# Fitting a minibinder to a protein tyrosine phosphatase

The target is a protein tyrosine phosphatase, an enzyme that removes phosphate groups from tyrosine residues.

Target sequence: MKKTKILMVCLGNICRSPLAEGVMRSKLPSDNFEVDSAGTANYHVGDAPDTRSIASGKKHGVDISMLRGRQFSAKDFALFDYIFVMDKSNYQNVIRLAKNEKERAKVHFLADALGGMTQHEIPDPYYGTEADFENVYQLIDKACTKVAHKLSPNP

Starting binder, 90 residues: GKKVNFEGFYEKVKGEKDLRKVLETLRDDFVKDASNEAKHLVDGILKKLERGDPNLKQRIDKFIEELKNSGDKDARELVPNLEYIRDQVQ

In silico complex, binder last:
Amino acid sequence: MKKTKILMVCLGNICRSPLAEGVMRSKLPSDNFEVDSAGTANYHVGDAPDTRSIASGKKHGVDISMLRGRQFSAKDFALFDYIFVMDKSNYQNVIRLAKNEKERAKVHFLADALGGMTQHEIPDPYYGTEADFENVYQLIDKACTKVAHKLSPNP
Amino acid sequence: GKKVNFEGFYEKVKGEKDLRKVLETLRDDFVKDASNEAKHLVDGILKKLERGDPNLKQRIDKFIEELKNSGDKDARELVPNLEYIRDQVQ
Repeated sequence: MKKTKILMVCLGNICRSPLAEGVMRSKLPSDNFEVDSAGTANYHVGDAPDTRSIASGKKHGVDISMLRGRQFSAKDFALFDYIFVMDKSNYQNVIRLAKNEKERAKVHFLADALGGMTQHEIPDPYYGTEADFENVYQLIDKACTKVAHKLSPNP
Repeated sequence: GKKVNFEGFYEKVKGEKDLRKVLETLRDDFVKDASNEAKHLVDGILKKLERGDPNLKQRIDKFIEELKNSGDKDARELVPNLEYIRDQVQ
């Protein structure tokens, strides 16, 4: 059975993208979808998610504690149908690795699903407070709900 | 606010044999007001050191290799600092 493959991408793969992976996975039928995450940088490869991001997910019933950081690579363009980035820096670093328009067309801002605005970003909460982590969770949750409805309208 | 500066960093950490203290100086005094990518880079190295990563030198080499093509100016400017730190890893 061929699954639709979704990749969530941020800078370090420890705060935003592992949380987005868990949230997106929770909203899609597992028989039809595979969700993963990666970071544009290699600084946190092998690391568990930030404990504040784990706590934020757990508060909302999403367990990301088993995930480990990995780096996005050009091979991911072949492996995934949708690549969701969190901010403009993520976008530029992913697009830089794309070889053609087919690969570039796979890349989307996650926050664009929230509608209407051209520069929706999901900010990096790493140097923020617990309130920043909760705000990031809420943005991710809303965006992933809209994406899941588009990709799987009868969940 | 502290910004990336190899010469000031070297003067402050030369002679320090505790690599954790060298990295904490970099974190606290030379990237505190730098870009998020630069801060993540230094924090990533500190986490690996604290875990006792047996491949820390090789990981720093790989960070340096990728930094030379990074679009982030603060992170690129850390290359000399990372080269110094890598050379202290044993």

The target's site is mostly loops, including Leu11, the stretch from Thr40 to Asp47, Gln71, Asp124, Tyr126 and Tyr127. Nearby, Gln92, Asn93 and Arg96 lie on a helix. The binder faces the site with its helices 3 and 4.

All structures and outcomes here are computed predictions about the interface, not measurements. Each mutant makes one swap in the binder and is compared with the template, the best design so far.

## 1. F63Y

Q: Imagine a mutant differing from the starting template only by F63Y. How would its predicted affinity compare?

A: It is roughly unchanged. On binder helix 4, either ring rests against the target's Asn42 and Tyr43, and the added hydroxyl finds no new partner. Phe63 stays.

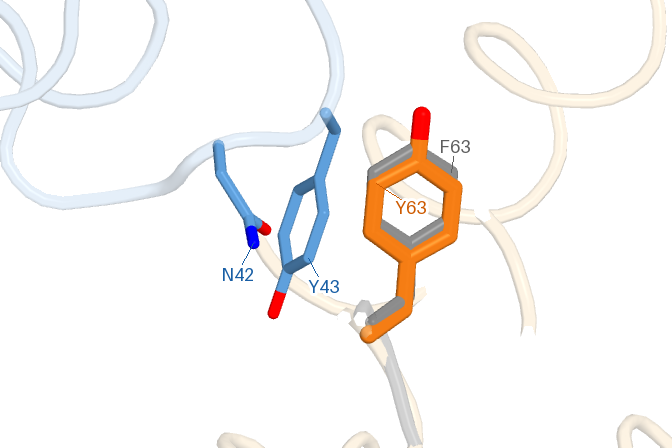
F63Y, with the old side chain gray, the new one orange, and the target's Asn42 and Tyr43 blue. The close-ups each come from a single predicted structure, whose polar contacts are dashed; the text follows the consensus of the predictions, so the two can differ.

## 2. L67R

Q: Suppose you might order L67R. Is it predicted to bind better or worse than the template?

A: Far worse. Leu67 on binder helix 4 only grazes the target's Tyr43, yet with arginine the binder cannot be placed reliably. A long, charged side chain may disturb hydrophobic packing here. Leu67 stays.

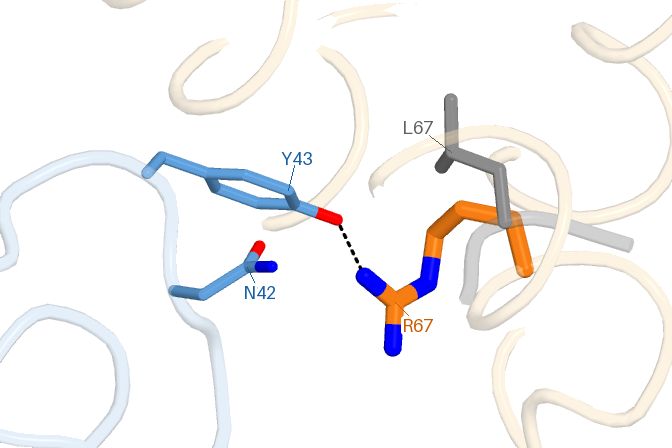
L67R beside the target's Asn42 and Tyr43.

## 3. K39R

Q: True or false: K39R strengthens predicted binding.

A: False; it is essentially unchanged. On binder helix 3, both residues lean on the target's Tyr127 and hydrogen-bond to it through their own backbone. Binder Lys48 loses its hydrogen bond to the target's Tyr43 backbone at no evident cost. Lys39 stays.

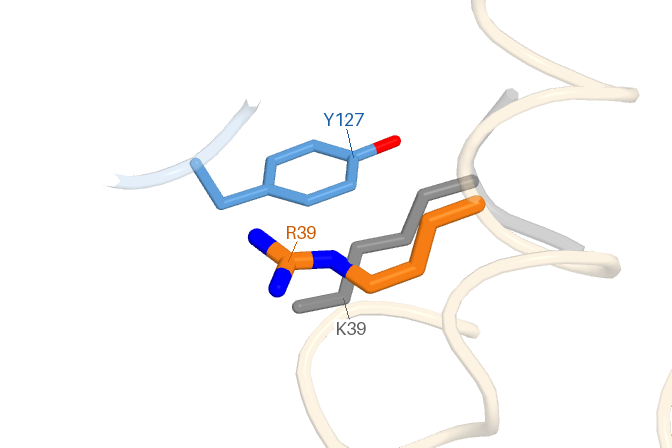
K39R beside the target's Tyr127.

## 4. K39E

Q: Is modelled binding enhanced by K39E?

A: No, it is essentially unaltered. Glutamate keeps lysine's contacts with the target's Tyr127, suggesting that charge matters little here. Hydrogen bonds shift elsewhere: binder Asn36, for example, gains one to the target's Asp124, while binder His40 loses its backbone bond to Tyr127. The template stands.

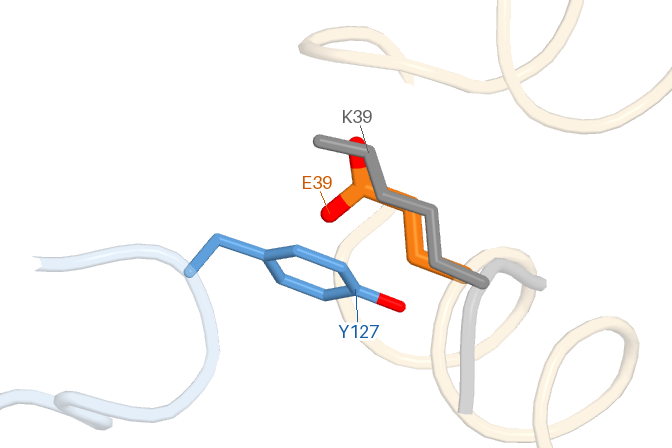
K39E beside the target's Tyr127.

## 5. E37Y

Q: Would one expect E37Y to bind less well than the template?

A: Yes, weaker binding is predicted. Glu37 on binder helix 3 lies against the target's Leu11 and Tyr43 and hydrogen-bonds to the latter. The mutant has no dependable docked arrangement, perhaps because a rigid ring cannot reproduce glutamate's fit. Glu37 stays.

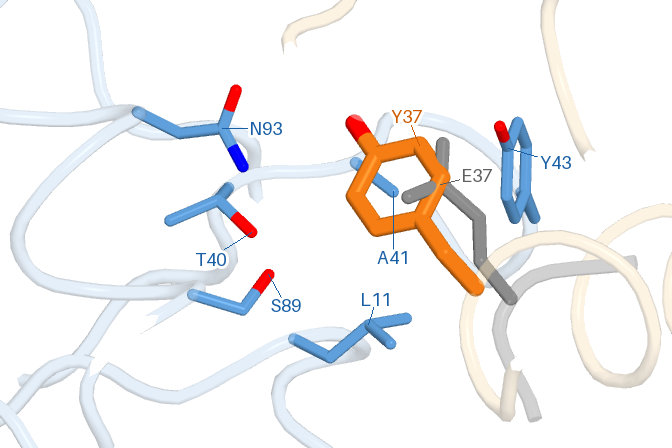
E37Y among target residues including Leu11, Tyr43 and Asn93.

## 6. G71L

Q: Does G71L tend to improve or spoil computed binding?

A: It tends to improve it. Gly71, in a binder loop, makes no lasting contact, whereas leucine reaches the target's Gln92 and Arg96. These polar residues have hydrocarbon stems, which plausibly suit a greasy neighbour. Meanwhile, binder Glu66 trades its hydrogen bond with the target's Asn42 for packing. G71L joins the template.

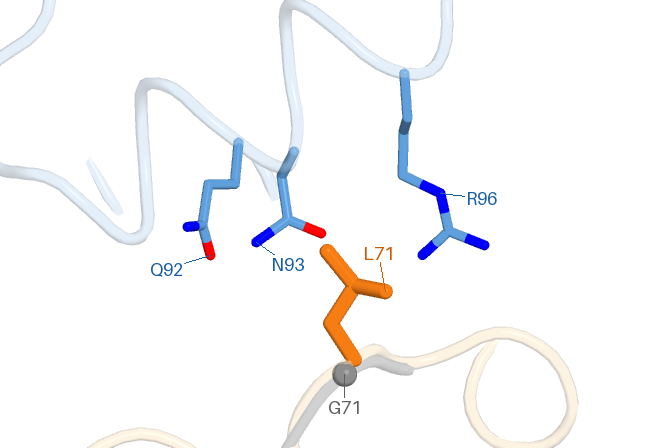
G71L beside the target's Gln92, Asn93 and Arg96.

## 7. H40W

Q: Picture the template changed only by H40W. How would its predicted affinity compare?

A: It is far lower. His40 on binder helix 3 nestles against the target's Leu11 and Tyr126 and hydrogen-bonds to its His44 and Asp124. With tryptophan, no trustworthy complex emerges; the larger ring probably cannot fit while satisfying those partners. His40 stays.

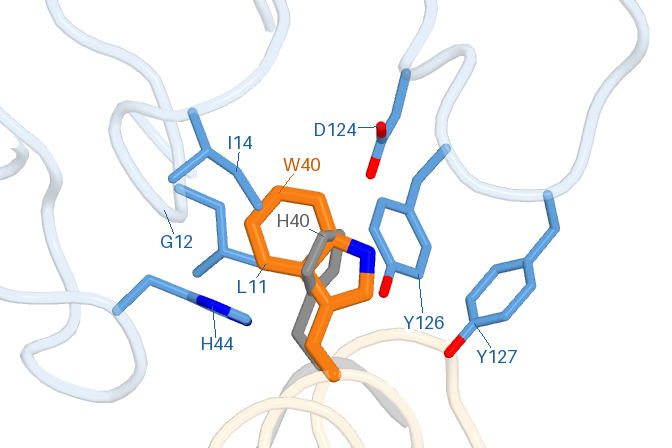
H40W among target residues including Leu11, His44, Asp124 and Tyr126.

## 8. E66Q

Q: If you order E66Q, should you expect better or worse binding than the template's?

A: Better; predicted binding improves. Glu66 on binder helix 4 touches the target's Asn42 and hydrogen-bonds to its Gln71. Glutamine keeps these contacts, settles against the target's Ala41 and Tyr43, and bonds to its Thr40 backbone. An amide can donate hydrogen bonds where a carboxylate cannot, which may suit this loop.

Binder Lys62 also gains a backbone bond to Asn42, while binder Lys48 loses its bond to Tyr43. E66Q is carried forward with G71L.

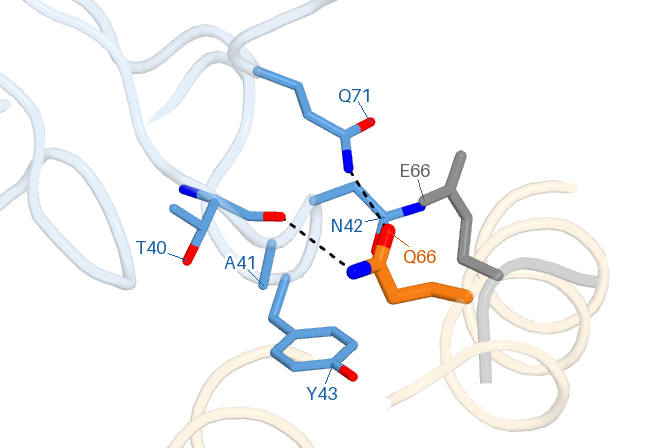
E66Q with the target's Thr40, Ala41, Asn42, Tyr43 and Gln71.

## 9. F63R

Q: True or false: F63R strengthens modelled binding.

A: False; it is predicted to get much weaker. Arginine still lies against the target's Asn42 and Tyr43 and even adds hydrogen bonds to their backbones. However, binder Gln66 loses contact with the target's Thr40 and Tyr43, and binder Leu71 with its Arg96. Since tyrosine is tolerated, an uncharged aromatic ring seems to seat this region better. Phe63 stays.

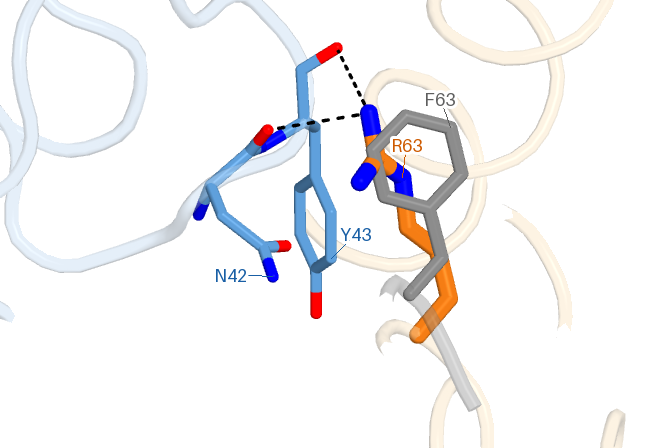
F63R beside the target's Asn42 and Tyr43.

## 10. L71F

Q: Does L71F enhance predicted binding?

A: No, it is about the same. Phenylalanine covers the target's Gln92 and Arg96 as leucine does, and also reaching Asn93 brings no clear benefit. Either hydrophobic side chain appears sufficient. The template keeps Leu71.

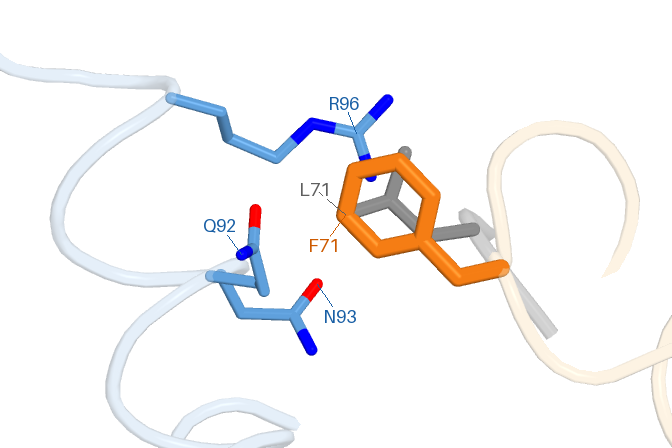
L71F beside the target's Gln92, Asn93 and Arg96.

## 11. E37I

Q: Is E37I expected to bind less well than the template?

A: Yes, much weaker binding is predicted. The mutant's position on the target is uncertain, so its contacts cannot be read. Isoleucine's branched, nonpolar side chain cannot supply glutamate's hydrogen bond to the target's Tyr43, a possible cause. The binder keeps Glu37.

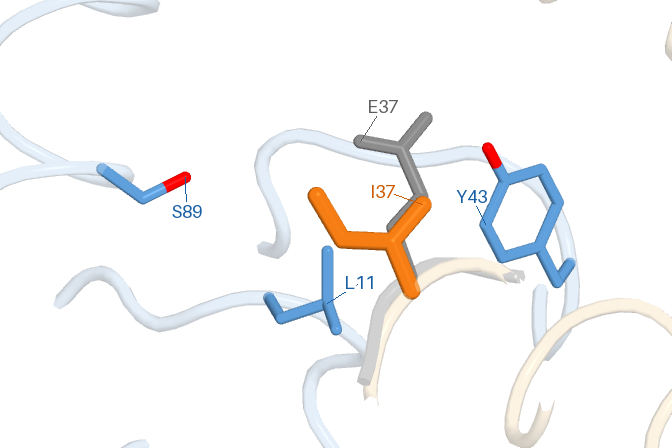
E37I with the target's Leu11, Tyr43 and Ser89.

## 12. K47N

Q: Is K47N predicted to improve binding or spoil it?

A: It seems to do neither. Lys47 on binder helix 3 forms a salt bridge with the target's Asp47, while the shorter, neutral asparagine merely brushes that residue and His44. Binder Lys48 regains its bond to the target's Tyr43 backbone, which may compensate. Lys47 stays.

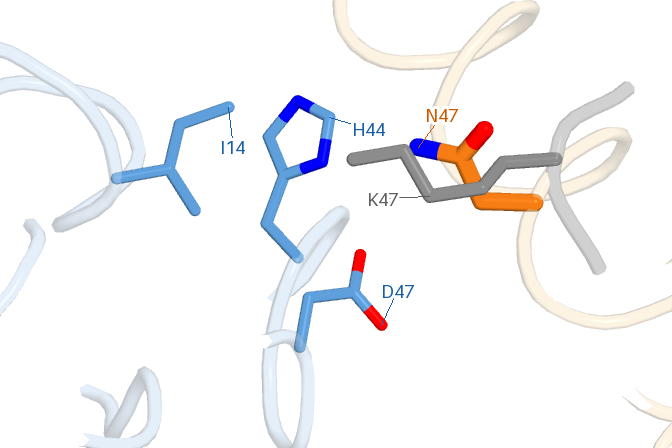
K47N with the target's Ile14, His44 and Asp47.

## 13. L71S

Q: Imagine L71S as the only difference from the template. How would computed affinity compare?

A: It is lower. Where leucine presses against the target's Gln92 and Arg96, serine only skims them and Asn93. It is probably too short and polar to cover this patch. The binder keeps Leu71.

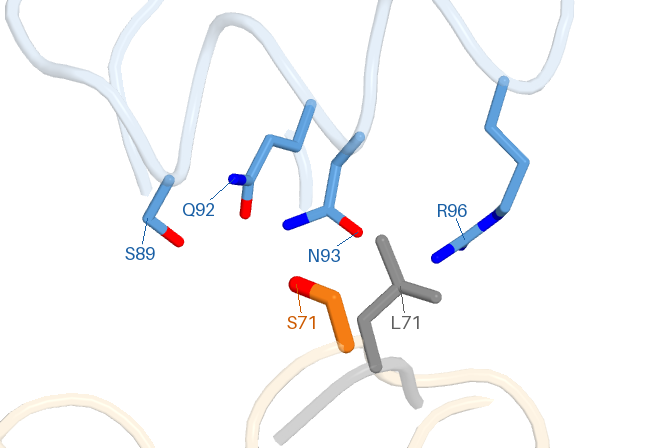
L71S with the target's Ser89, Gln92, Asn93 and Arg96.

## 14. L41A

Q: You are weighing an order for L41A. Is its predicted binding better or worse than the template's?

A: Better. On binder helix 3, both leucine and alanine touch the target's Tyr43. Binder Gln66 moves a hydrogen bond from the target's Thr40 backbone to that of Asn42, and binder Asp43 loses its bond to the target's Tyr126. These contacts do not clearly explain the gain, though less bulk might ease crowding. L41A joins G71L and E66Q in the template.

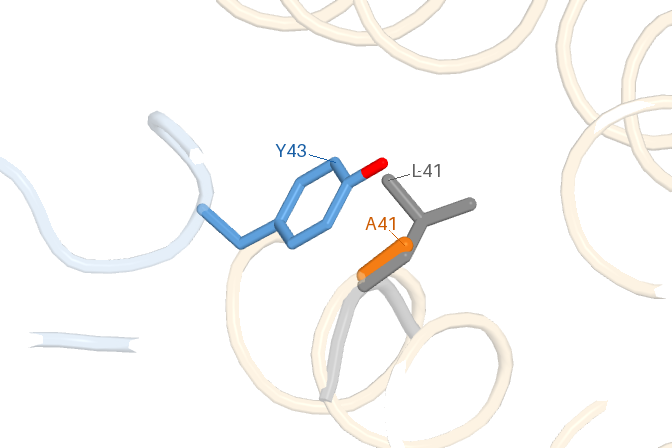
L41A beside the target's Tyr43.

## 15. H40L

Q: True or false: H40L strengthens computed binding.

A: False; it is predicted to weaken. Leucine fits against the target's Leu11, Tyr43, His44 and Tyr126, but can hydrogen-bond only through its backbone, and the link to Asp124 disappears. Binder Lys47 also loses its bonds to the target's His44 and Asp47. Filling the space apparently cannot replace histidine's polar ring. The binder keeps His40.

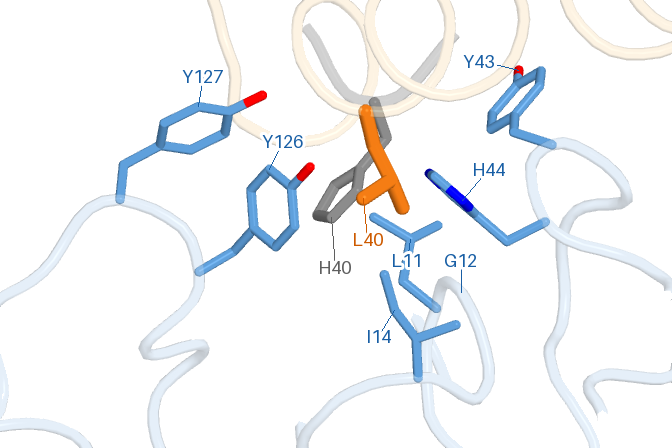
H40L among target residues including Leu11, Tyr43, His44 and Tyr126.

## 16. E37W

Q: Is predicted binding enhanced by E37W?

A: No, it is greatly diminished. Tryptophan spreads over the target's Leu11, Thr40, Ala41 and Asn93, but no longer rests on Tyr43 and bonds to it only through the binder's backbone. Binder Lys48 also loses its salt bridge to the target's Asp47. As with tyrosine and isoleucine, losing glutamate's flexible, polar fit may be the problem. Glu37 stays in the template.

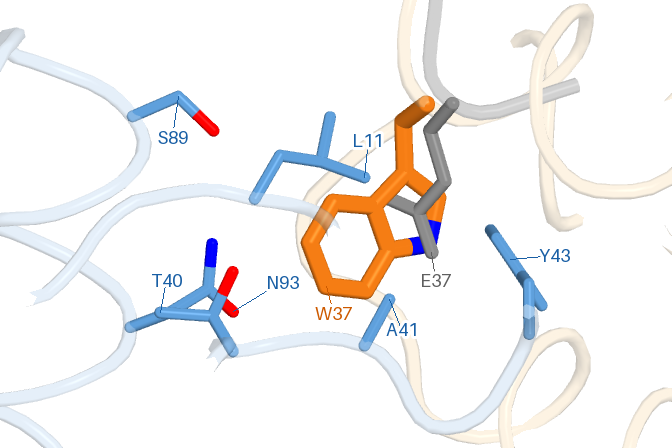
E37W among target residues including Leu11, Thr40, Ala41, Tyr43 and Asn93.

## 17. L71G

Q: Would one expect L71G to bind less well than the template?

A: Yes, weaker binding is predicted. Returning to glycine removes the side chain that covers the target's Gln92 and Arg96, leaving faint contact with Asn93 and Arg96. Binder Lys48 loses its salt bridge too. This again suggests that the loop needs hydrophobic bulk, and the binder keeps Leu71.

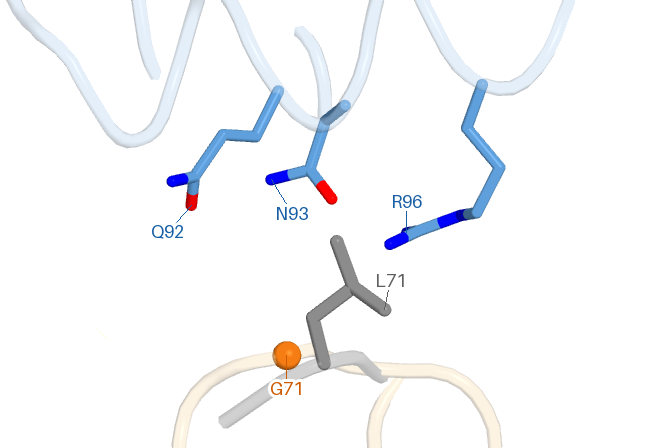
L71G beside the target's Gln92, Asn93 and Arg96.

## 18. D61K

Q: Does D61K tend to help or harm modelled binding?

A: Apparently neither. At this position on binder helix 4, neither aspartate nor lysine consistently reaches the target, which probably explains why reversing the charge matters so little. Asp61 stays.

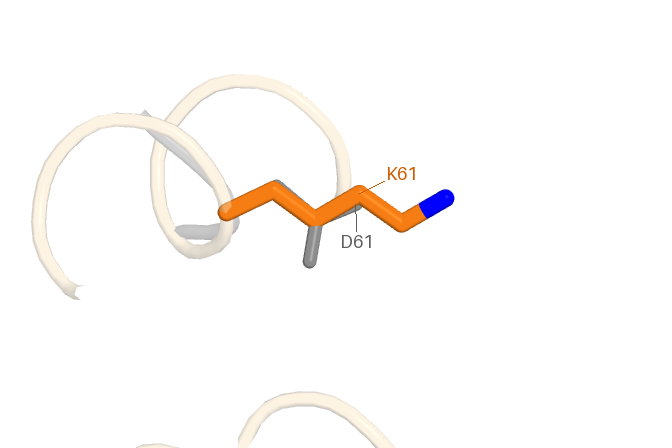
D61K, with no target residue close enough to be drawn.

## The design and its interface

The best design carries L41A, E66Q and G71L. It is predicted to bind far better than the start, and its interface is modelled with confidence.

Final sequence: GKKVNFEGFYEKVKGEKDLRKVLETLRDDFVKDASNEAKHAVDGILKKLERGDPNLKQRIDKFIEQLKNSLDKDARELVPNLEYIRDQVQ

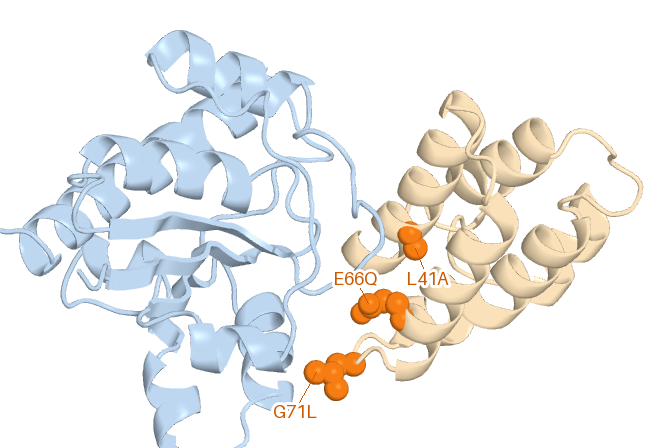
The whole final complex, with the target pale blue, the binder pale orange, and side chains that differ from the start as orange spheres.

On binder helix 3, the predictions favor His40 for its hydrogen bonds to the target's His44 and Asp124, with Glu37 and a small Ala41 against the target's Tyr43. Binder Asn36, Lys39 and Asp43 meet the target's Tyr127, and position 39 accepts either charge. Binder Lys47, Lys48 and Arg51 pair with the target's Asp47, although asparagine can stand in for Lys47.

On binder helix 4, they favor an aromatic ring at 63, a neutral amide at 66 and leucine at 67, all near the target's Tyr43. In the following loop, leucine or phenylalanine at 71 covers the target's Gln92 and Arg96.

They disfavor arginine at binder positions 63 and 67, aromatic or branched hydrophobic residues at 37, tryptophan or leucine at 40, and glycine or serine at 71.